Side-chain swaps in a nanobody against N-acylneuraminate cytidylyltransferase

The nanobody covers a patch of bacterial N-acylneuraminate cytidylyltransferase where a helix runs through a loop into a strand, beside the enzyme's acidic N-terminal stretch.

Target sequence: MADEAEGTVLALIPARGGSKGVPGKNVREVAGKPLIAWTIEAARQATCIDRIVVSSDDAVILDVARAWGAETPFVRPAELARDETPGTDVVLHALQQLPGVAWVVLLQPTSPLRTAQDIDAAYALCQEKDAPACVSVTEVATPPWWMFRLSDEGRLRSFLPESERPQRRQEAPPLYALNGAVYVARADWLRRTRSFLTDETLAYVMPAERSIDIDTPLDLTTAACLLRERLPHGGA

Starting nanobody: QLQLVESGGGLVQAGGSMRLSCAASGTVSARNMGWHRQAPGKQRELVAKITKYMTYYDDSVKGRFTISRDNTKNTVYLQMNSLKVEDTAVYYCAALSDSPDTPPYWGQGTQVTVSS

Predicted complex (target, then binder):
């Protein structure tokens, strides 16, 4: 009785209507489905997910989300749909609207290549390591000591202190960047910390080909190509 | 400790129907429950899932298989229609963990064999 019934594992998919880089991005067709549908379907397939909710201010996005099997139990308030709104405020609002959520899994629709297995693996790491949060990362191709700012005159300016640069690129330690694909947190912990990113947060490492984040039309083309390669050609 | 016992497997001709049952020793009404299958030499794969809020079906079985549950009997079912030879596998019932301190529970499996 008490040992079998705990709170919900919630997949939360934030999808604002006002996209600047690609107009109508979240509902734009990519490899035969609206962009958001790839994330909804990954969440439906993931074994750890009990409930799928889309948070949006846009009626068209909400209609599409429902058509693909997500719930839309609220409309995101306009004050939480501004460009400057912190992403965690969107999650905390959803948790306030939805009682009984034990774990939240934030899934950005701009990561259509993240799979159900990625969702389950990040969640499982939290359980295996008794950790309150896990976020997905990918190994960076260019170490930060080989990244530069440009002056107004077009001259290279170091991003990190040159004294710390490894002598060869191959000698740089492996470094990882957030890829935006999966954020897992225990709900009570997230309410308290108001951040997915603390010293308690685990990392789930993903390969580069599943780490694409959709921001430009080129990103759409790349993601569509990779998504099509996953589909069988039908029949034997 | 939750125990799951599958039944209803066996031999069936292609195009036929079969219903698998998974009897649980405790309450499963609010649990994330699934049917998985494992064909010889292949990895175990999720076939269907039922939660308090939704159902899911693998594309290979969508429209042919239906997951359901009877809360009064603590039993989960998999209705399998229009069976194909490629559906041949050992089918496992699973009670997936809703909690960080409870592991998933698996049944021992039941063999389904579809003959042409």
């Amino acid at each position: 009785m008490a040992d079998e019934a705990e709170g919900t594992v919630l997949a939360l998919i934030p999808a604002r209507g006002g996209s600047k880089g690609v107009p109508g991005k979240n509902v734009r067709e990519v490899a035969g489905k609206p962009l958001i549908a790839w994330t909804i379907e990954a969440a439906r397939q993931a074994t750890c997910i009990d409930r799928i909710v889309v948070s949006s201010d846009d009626a068209v996005i909400l209609d599409v989300a429902r058509a693909w099997g997500a719930e839309t139990p609220f409309v995101r308030p306009a004050e939480l749909a501004r460009d400057e709104t912190p992403g965690t405020d969107v999650v905390l609002h959803a948790l306030q609207q939805l009682p009984g959520v034990a774990w939240v899994v934030l899934l950005q629709p701009t990561s259509p290549l993240r799979t159900a297995q990625d969702i389950d693996a990040a969640y499982a790491l939290c359980q295996e390591k008794d950790a309150p949060a896990c976020v997905s990362v990918t190994e960076v191709a260019t170490p930060p000591w080989w990244m530069f700012r440009l002056s107004d005159e077009g001259r290279l300016r170091s991003f990190l202190p040159e004294s710390e640069r490894p002598q060869r690129r191959q000698e740089a330690p492996p470094l990882y960047a957030l890829n935006g694909a999966v954020y897992v947190a225990r709900a009570d912990w997230l309410r308290r910390t108001r951040s997915f990113l603390t010293d308690e947060t685990l990392a789930y490492v993903m390969p580069a080909e599943r780490s694409i984040d959709i921001d430009t039309p080129l990103d759409l083309t790349t993601a569509a190509c990779l998504l099509r390669e996953r589909l069988p050609h039908g029949g034997a | 400790q939750l125990q799951l016992v599958e039944s209803g497997g066996g031999l069936v001709q292609a195009g036929g129907s079969m219903r698998l049952s998974c009897a649980a020793s405790g309450t499963v009404s609010a649990r994330n429950m699934g049917w998985h299958r494992q064909a010889p030499g292949k990895q175990r794969e999720l076939v269907a899932k039922i939660t308090k809020y939704m159902t899911y079906y693998d594309d290979s079985v969508k429209g042919r298989f239906t997951i359901s549950r009877d809360n009064t009997k603590n039993t989960v079912y998999l209705q399998m229609n229009s069976l194909k030879v490629e559906d041949t596998a050992v089918y496992y019932c699973a009670a997936l963990s809703d909690s960080p301190d409870t592991p998933p529970y698996w049944g021992q499996g039941t063999q389904v064999t579809v003959s042409s």

Residues are numbered sequentially along each chain, not by an antibody scheme. Every structure and binding outcome here is a computer prediction, not a measurement.

At the start, the binder's CDR2 lies along the target segment from Arg44 to Ile52. CDR1 reaches target Glu4 and Thr47, CDR3 rests against target Thr47 and Trp103, and the binder's framework residue Leu46 also meets Thr47. Each swap is made in the binder, on the best design so far.

1. Provided Asp101→Ser is present, the binder's hold on the target is predicted to tighten greatly. The aspartate, in CDR3, has no lasting partner, and the serine only grazes target Gln127, so direct contacts do not explain the gain. Removing a negative charge near acidic target residues such as Glu6 may help. Ser101 is carried forward.

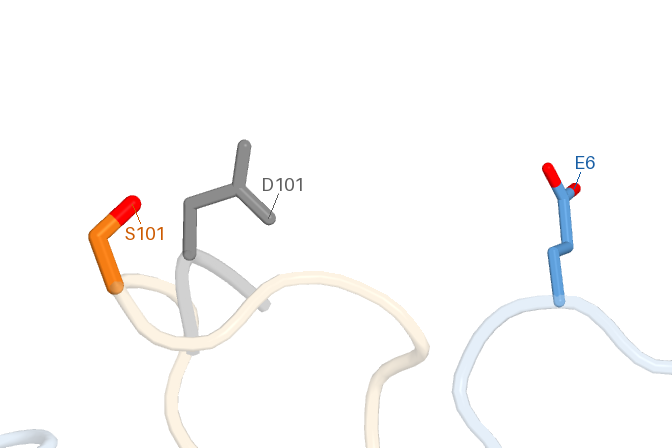
Asp101→Ser near target Glu6, with the old side chain in gray, the new one in orange and the target in blue. In every panel, a dashed line is a polar contact in that particular model; the text follows the consensus of the predictions, so the two can differ.

2. The binder with Tyr53→Thr/Tyr56→His is a far weaker predicted hit than the best design so far. In CDR2, Tyr53 lies against target Arg51, and Tyr56 against target Arg44 and Gln45. The variant cannot be placed reliably on the target, so its contacts are unknown. Broad aromatic rings pack well along arginine side chains, and smaller replacements probably give up that surface, though neither swap can be blamed individually. Both are dropped.

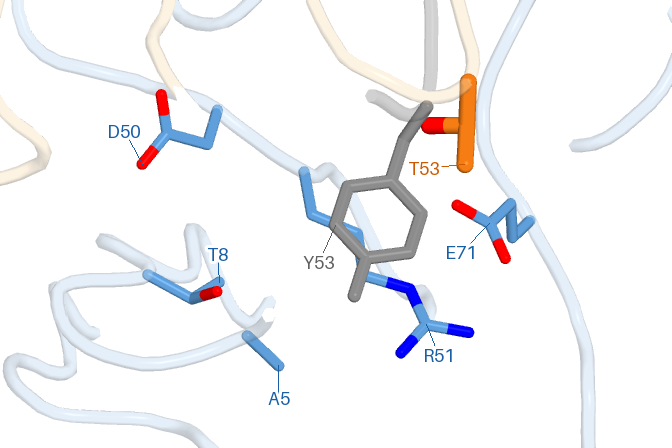
Tyr53→Thr, with the variant laid onto the earlier design's pose, near target Thr8, Asp50, Arg51 and Glu71.

3. Basically, Leu96→Arg pushes predicted binding sharply upward. The leucine, in CDR3, simply rests on target Thr47. Arginine lies against both Thr47 and Cys48 and hydrogen-bonds to the side chain and backbone of Thr47. Elsewhere, binder Arg31 gains a hydrogen bond to the backbone of target Gly7 and the backbone of binder Pro100 gains one to target Tyr123, while binder Asn32 loses its bond to Thr47. Arginine seems to suit this loop because its long stem preserves packing while its tip donates hydrogen bonds. Arg96 is kept.

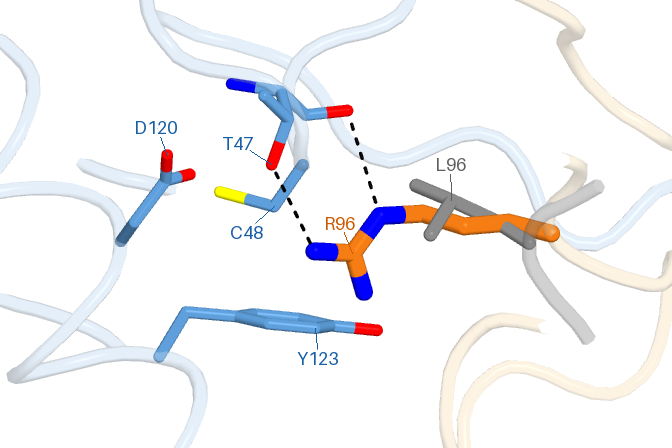
Leu96→Arg among target Thr47, Cys48, Asp120 and Tyr123.

4. Our calculations indicate that Arg96→Tyr strongly disfavors complex formation. Tyrosine still leans on target Thr47, but the hydrogen bonds and the contact with Cys48 disappear. Binder Arg31 also lets go of target Gly7 and Asp50, although binder Pro100 picks up target Gln127. A large side chain with a polar tip is apparently not enough here, and Arg96 stays.

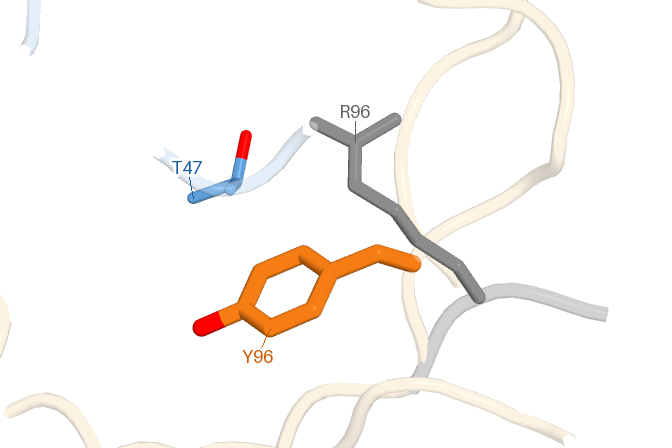
Arg96→Tyr beside target Thr47, with the old binder laid onto the new pose.

5. It is the Tyr53→Phe/Ser99→Asp variant that is assessed here, and its computed binding is stronger than that of the best design so far. Without the hydroxyl, the ring at position 53 keeps its contact with target Arg51 and also settles against Asp50. Position 99, in CDR3, has no persistent target contact as either residue. The broader ring packing is a plausible cause, but the swaps are not tested separately. Both are carried forward.

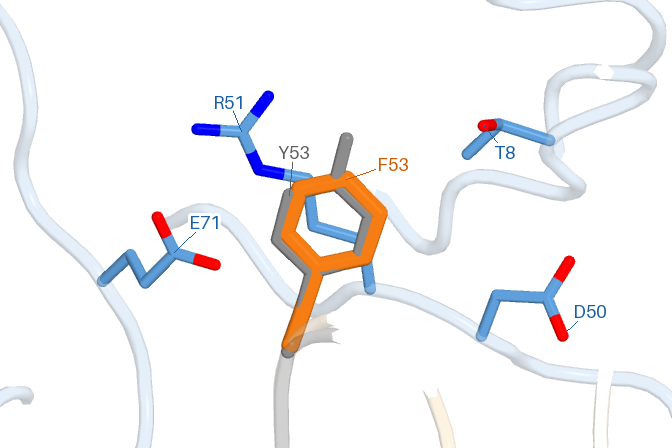
Tyr53→Phe with target Thr8, Asp50, Arg51 and Glu71.

6. With Arg96→Ile in place, the binder's hold is expected to loosen greatly. Isoleucine touches target Thr47 without hydrogen-bonding to it or reaching Cys48. Binder Pro100 also leaves target Trp103, while binder Asp98 comes against target Glu6. Leucine, tyrosine and isoleucine all offer only packing at this position and all fare much worse than arginine, which suggests that its reach and hydrogen bonds matter. The swap is dropped.

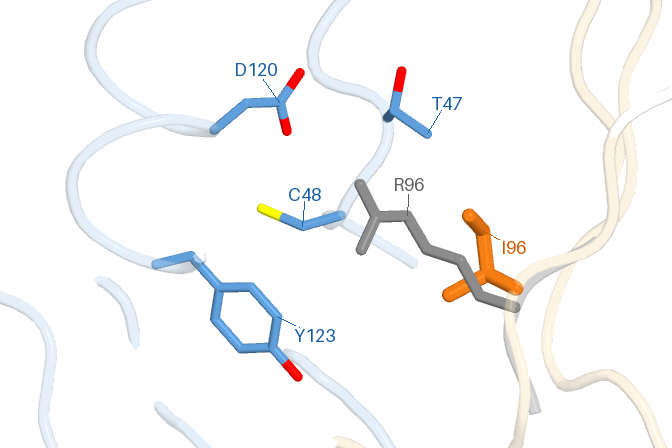
Arg96→Ile among target Thr47, Cys48, Asp120 and Tyr123.

7. The binder with Lys52→Glu is modelled as a much weaker hit than the best design so far. Neither residue at this CDR2 position keeps a contact with the target. However, binder Arg31 loses its salt bridge and packing with target Asp50, and binder Phe53 loses its contact there too, even as binder Arg96 gains a salt bridge to it. The likely trouble is a new negative charge facing an acidic surface, since repulsion needs no direct contact. Lys52 stays.

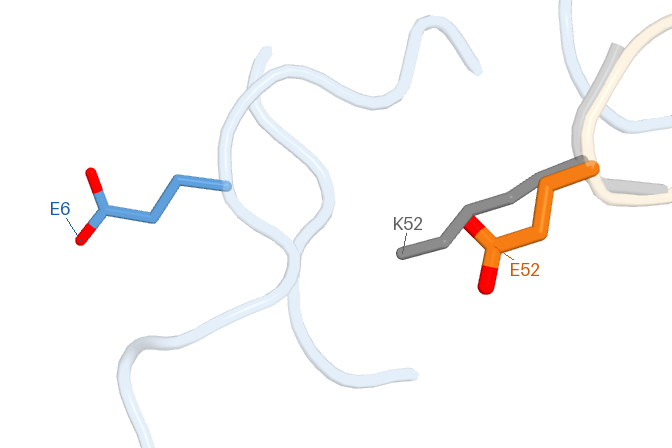
Lys52→Glu near target Glu6.

8. Basically, Met54→Tyr/Thr55→Tyr pushes computed binding downward. In CDR2, Met54 nestles among target Arg44, Ile49, Asp50 and Ile52. Tyrosine keeps most of this but trades packing on Ile49 for a hydrogen bond to its backbone. Position 55 bonds to target Arg44 through its own backbone with either side chain. Binder Tyr56 gains a hydrogen bond to target Gln45, and binder Phe53 slips off target Asp50. Flexible methionine may fit better than a rigid ring, though either swap could be responsible. Neither is kept.

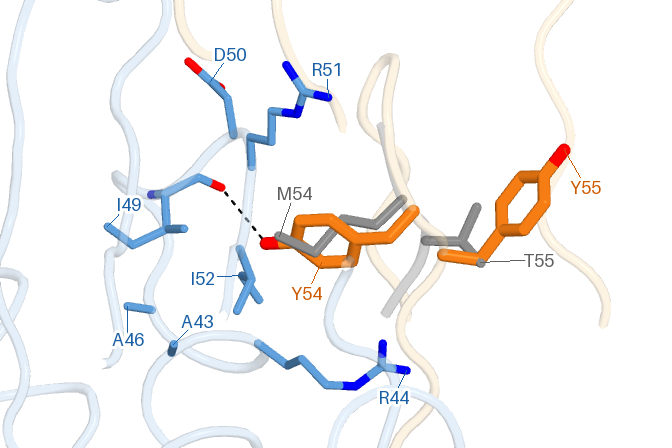
Met54→Tyr/Thr55→Tyr with target Arg44, Ile49, Asp50 and Ile52.

9. Our calculations indicate that Asn32→Arg/Asp98→Ser disfavors complex formation. Asn32, in CDR1, hydrogen-bonds to target Asp50 and the backbone of Thr47. Arginine looks richer, packing against Thr47 and Cys48, bonding to their backbones and forming a salt bridge with Asp50. Position 98, in CDR3, only skims the target before and after. Meanwhile, binder Arg31 and Met54 lose their packing on Asp50, and binder Arg96 loses its bond to the Thr47 backbone. The new arginine may gain its contacts at its neighbors' expense, though its effect is not isolated. Both swaps are dropped.

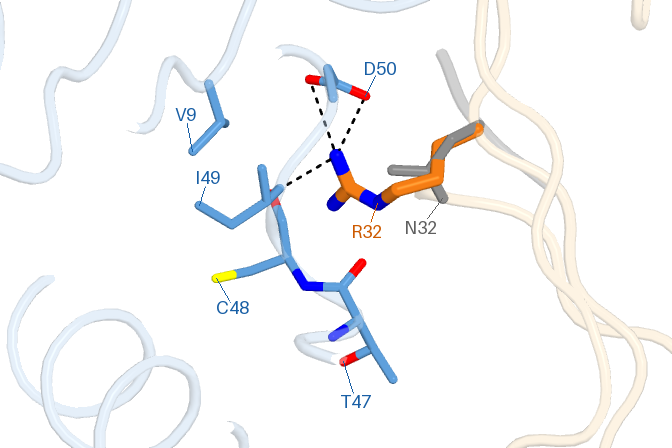
Asn32→Arg with target Val9, Thr47, Cys48, Ile49 and Asp50.

10. It is the Lys49→Tyr variant that is assessed here, and its predicted binding is far weaker than that of the best design so far. Lys49, in CDR2, hydrogen-bonds to the backbone of target Arg44, Ala46 and Ile49, where the helix ends. No trustworthy arrangement of the complex emerges with tyrosine. Carbonyl oxygens at a helix end are natural partners for a compact, positive amino group, which a bulky neutral ring probably cannot replace. Lys49 stays.

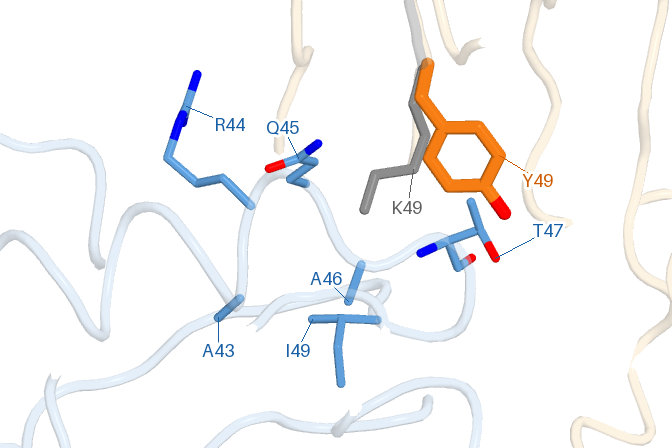
Lys49→Tyr, with the variant laid onto the earlier design's pose, near target Arg44, Ala46, Thr47 and Ile49.

11. Provided Arg31→Ile/Asp98→Ile is present, the binder's hold is predicted to loosen. Arg31, in CDR1, lies against target Val9 and Asp50, forms a salt bridge with Asp50 and bonds to the backbone of Cys48. Ile31 merely rests on target Gly7, while Ile98 makes firmer contact with target Glu6 than the aspartate does. Binder Arg96 exchanges its hydrogen bonds to target Thr47 for a salt bridge with Asp50, and binder Phe53 loses touch with Asp50. The new nonpolar contacts seem not to repay the disturbed polar network, and the pair is dropped.

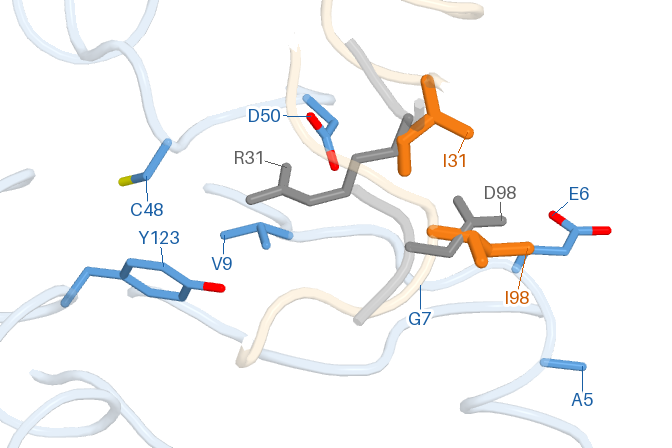
Arg31→Ile/Asp98→Ile with target Glu6, Gly7, Val9, Cys48 and Asp50.

12. The binder with Asn32→Gln is a predicted hit comparable to the best design so far. Glutamine preserves the hydrogen bonds to target Thr47 and Asp50 and adds one to the backbone of Ile49, with no clear benefit. Either neutral amide appears to serve, and Asn32 stays.

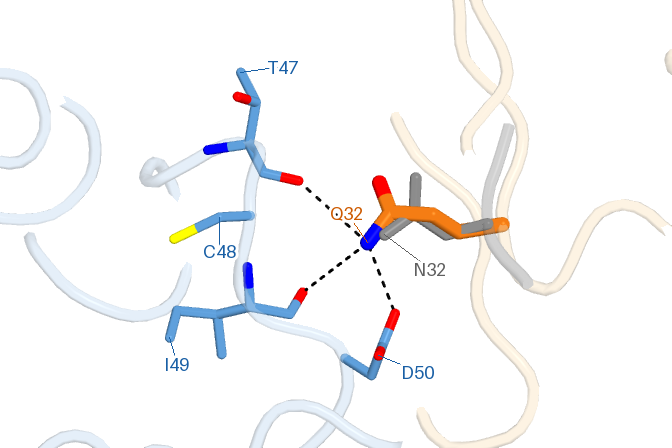
Asn32→Gln with target Thr47, Cys48, Ile49 and Asp50.

13. Basically, Arg31→Asn pushes modelled binding downward. The short, neutral side chain only brushes target Gly7, giving up Val9, Cys48 and Asp50. Binder Arg96 leaves target Thr47 for Asp50 and the backbone of Gly7. A similar shift accompanies Ile31, so Arg31 may both engage Asp50 and leave Arg96 free to hold Thr47. Arg31 stays.

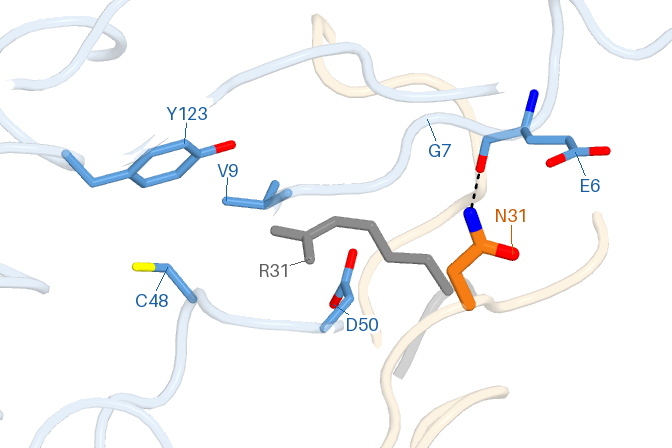
Arg31→Asn with target Gly7, Val9, Cys48 and Asp50.

14. Our calculations indicate that Lys52→Arg/Thr55→Asn is roughly neutral toward complex formation. Unlike lysine, Arg52 reaches the target, bonding to the backbone of Glu4 and lying against Ala5. Asn55 retains the backbone hydrogen bond to target Arg44. Preserving the positive charge and that bond may be why little changes. Neither swap is carried forward.

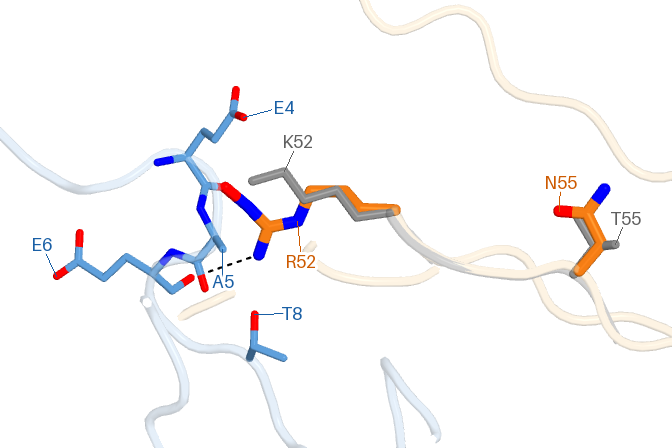
Lys52→Arg/Thr55→Asn with target Glu4, Ala5, Glu6 and Thr8.

The best design overall is variant 5, which carries Tyr53→Phe/Leu96→Arg/Ser99→Asp/Asp101→Ser. It is predicted to bind far better than the start, with a confidently modelled interface.

Final nanobody: QLQLVESGGGLVQAGGSMRLSCAASGTVSARNMGWHRQAPGKQRELVAKITKFMTYYDDSVKGRFTISRDNTKNTVYLQMNSLKVEDTAVYYCAARSDDPSTPPYWGQGTQVTVSS

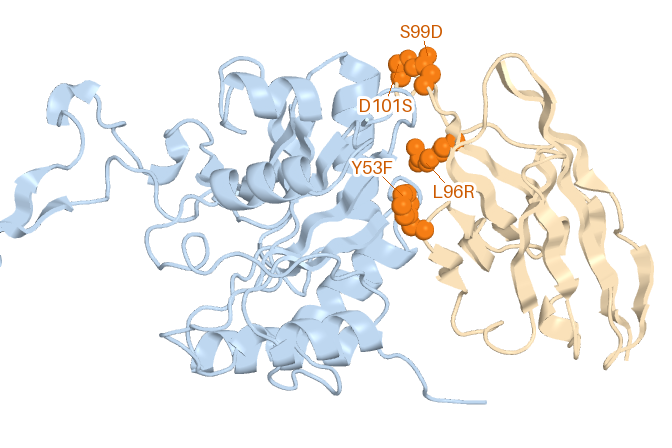
The final complex, with the target in pale blue, the binder in pale orange and the side chains that differ from the start as orange spheres.

The predictions favor a binder that donates hydrogen bonds to the target's helix end and loop, from Arg44 to Asp50. On the binder, that means lysine at 49 for the backbone carbonyls, arginine at 96 for target Thr47, arginine at 31 for target Asp50, and a neutral amide at 32. They also favor a positive residue at 52 and serine over aspartate at 101. On the less certain evidence of paired swaps, the surrounding packing is best supplied by binder Phe53, Met54 and Tyr56. The predictions argue against putting an acid at 52, replacing the basic side chains at 31, 49 or 96 with neutral ones, and adding bulk whose new contacts displace those of its neighbors.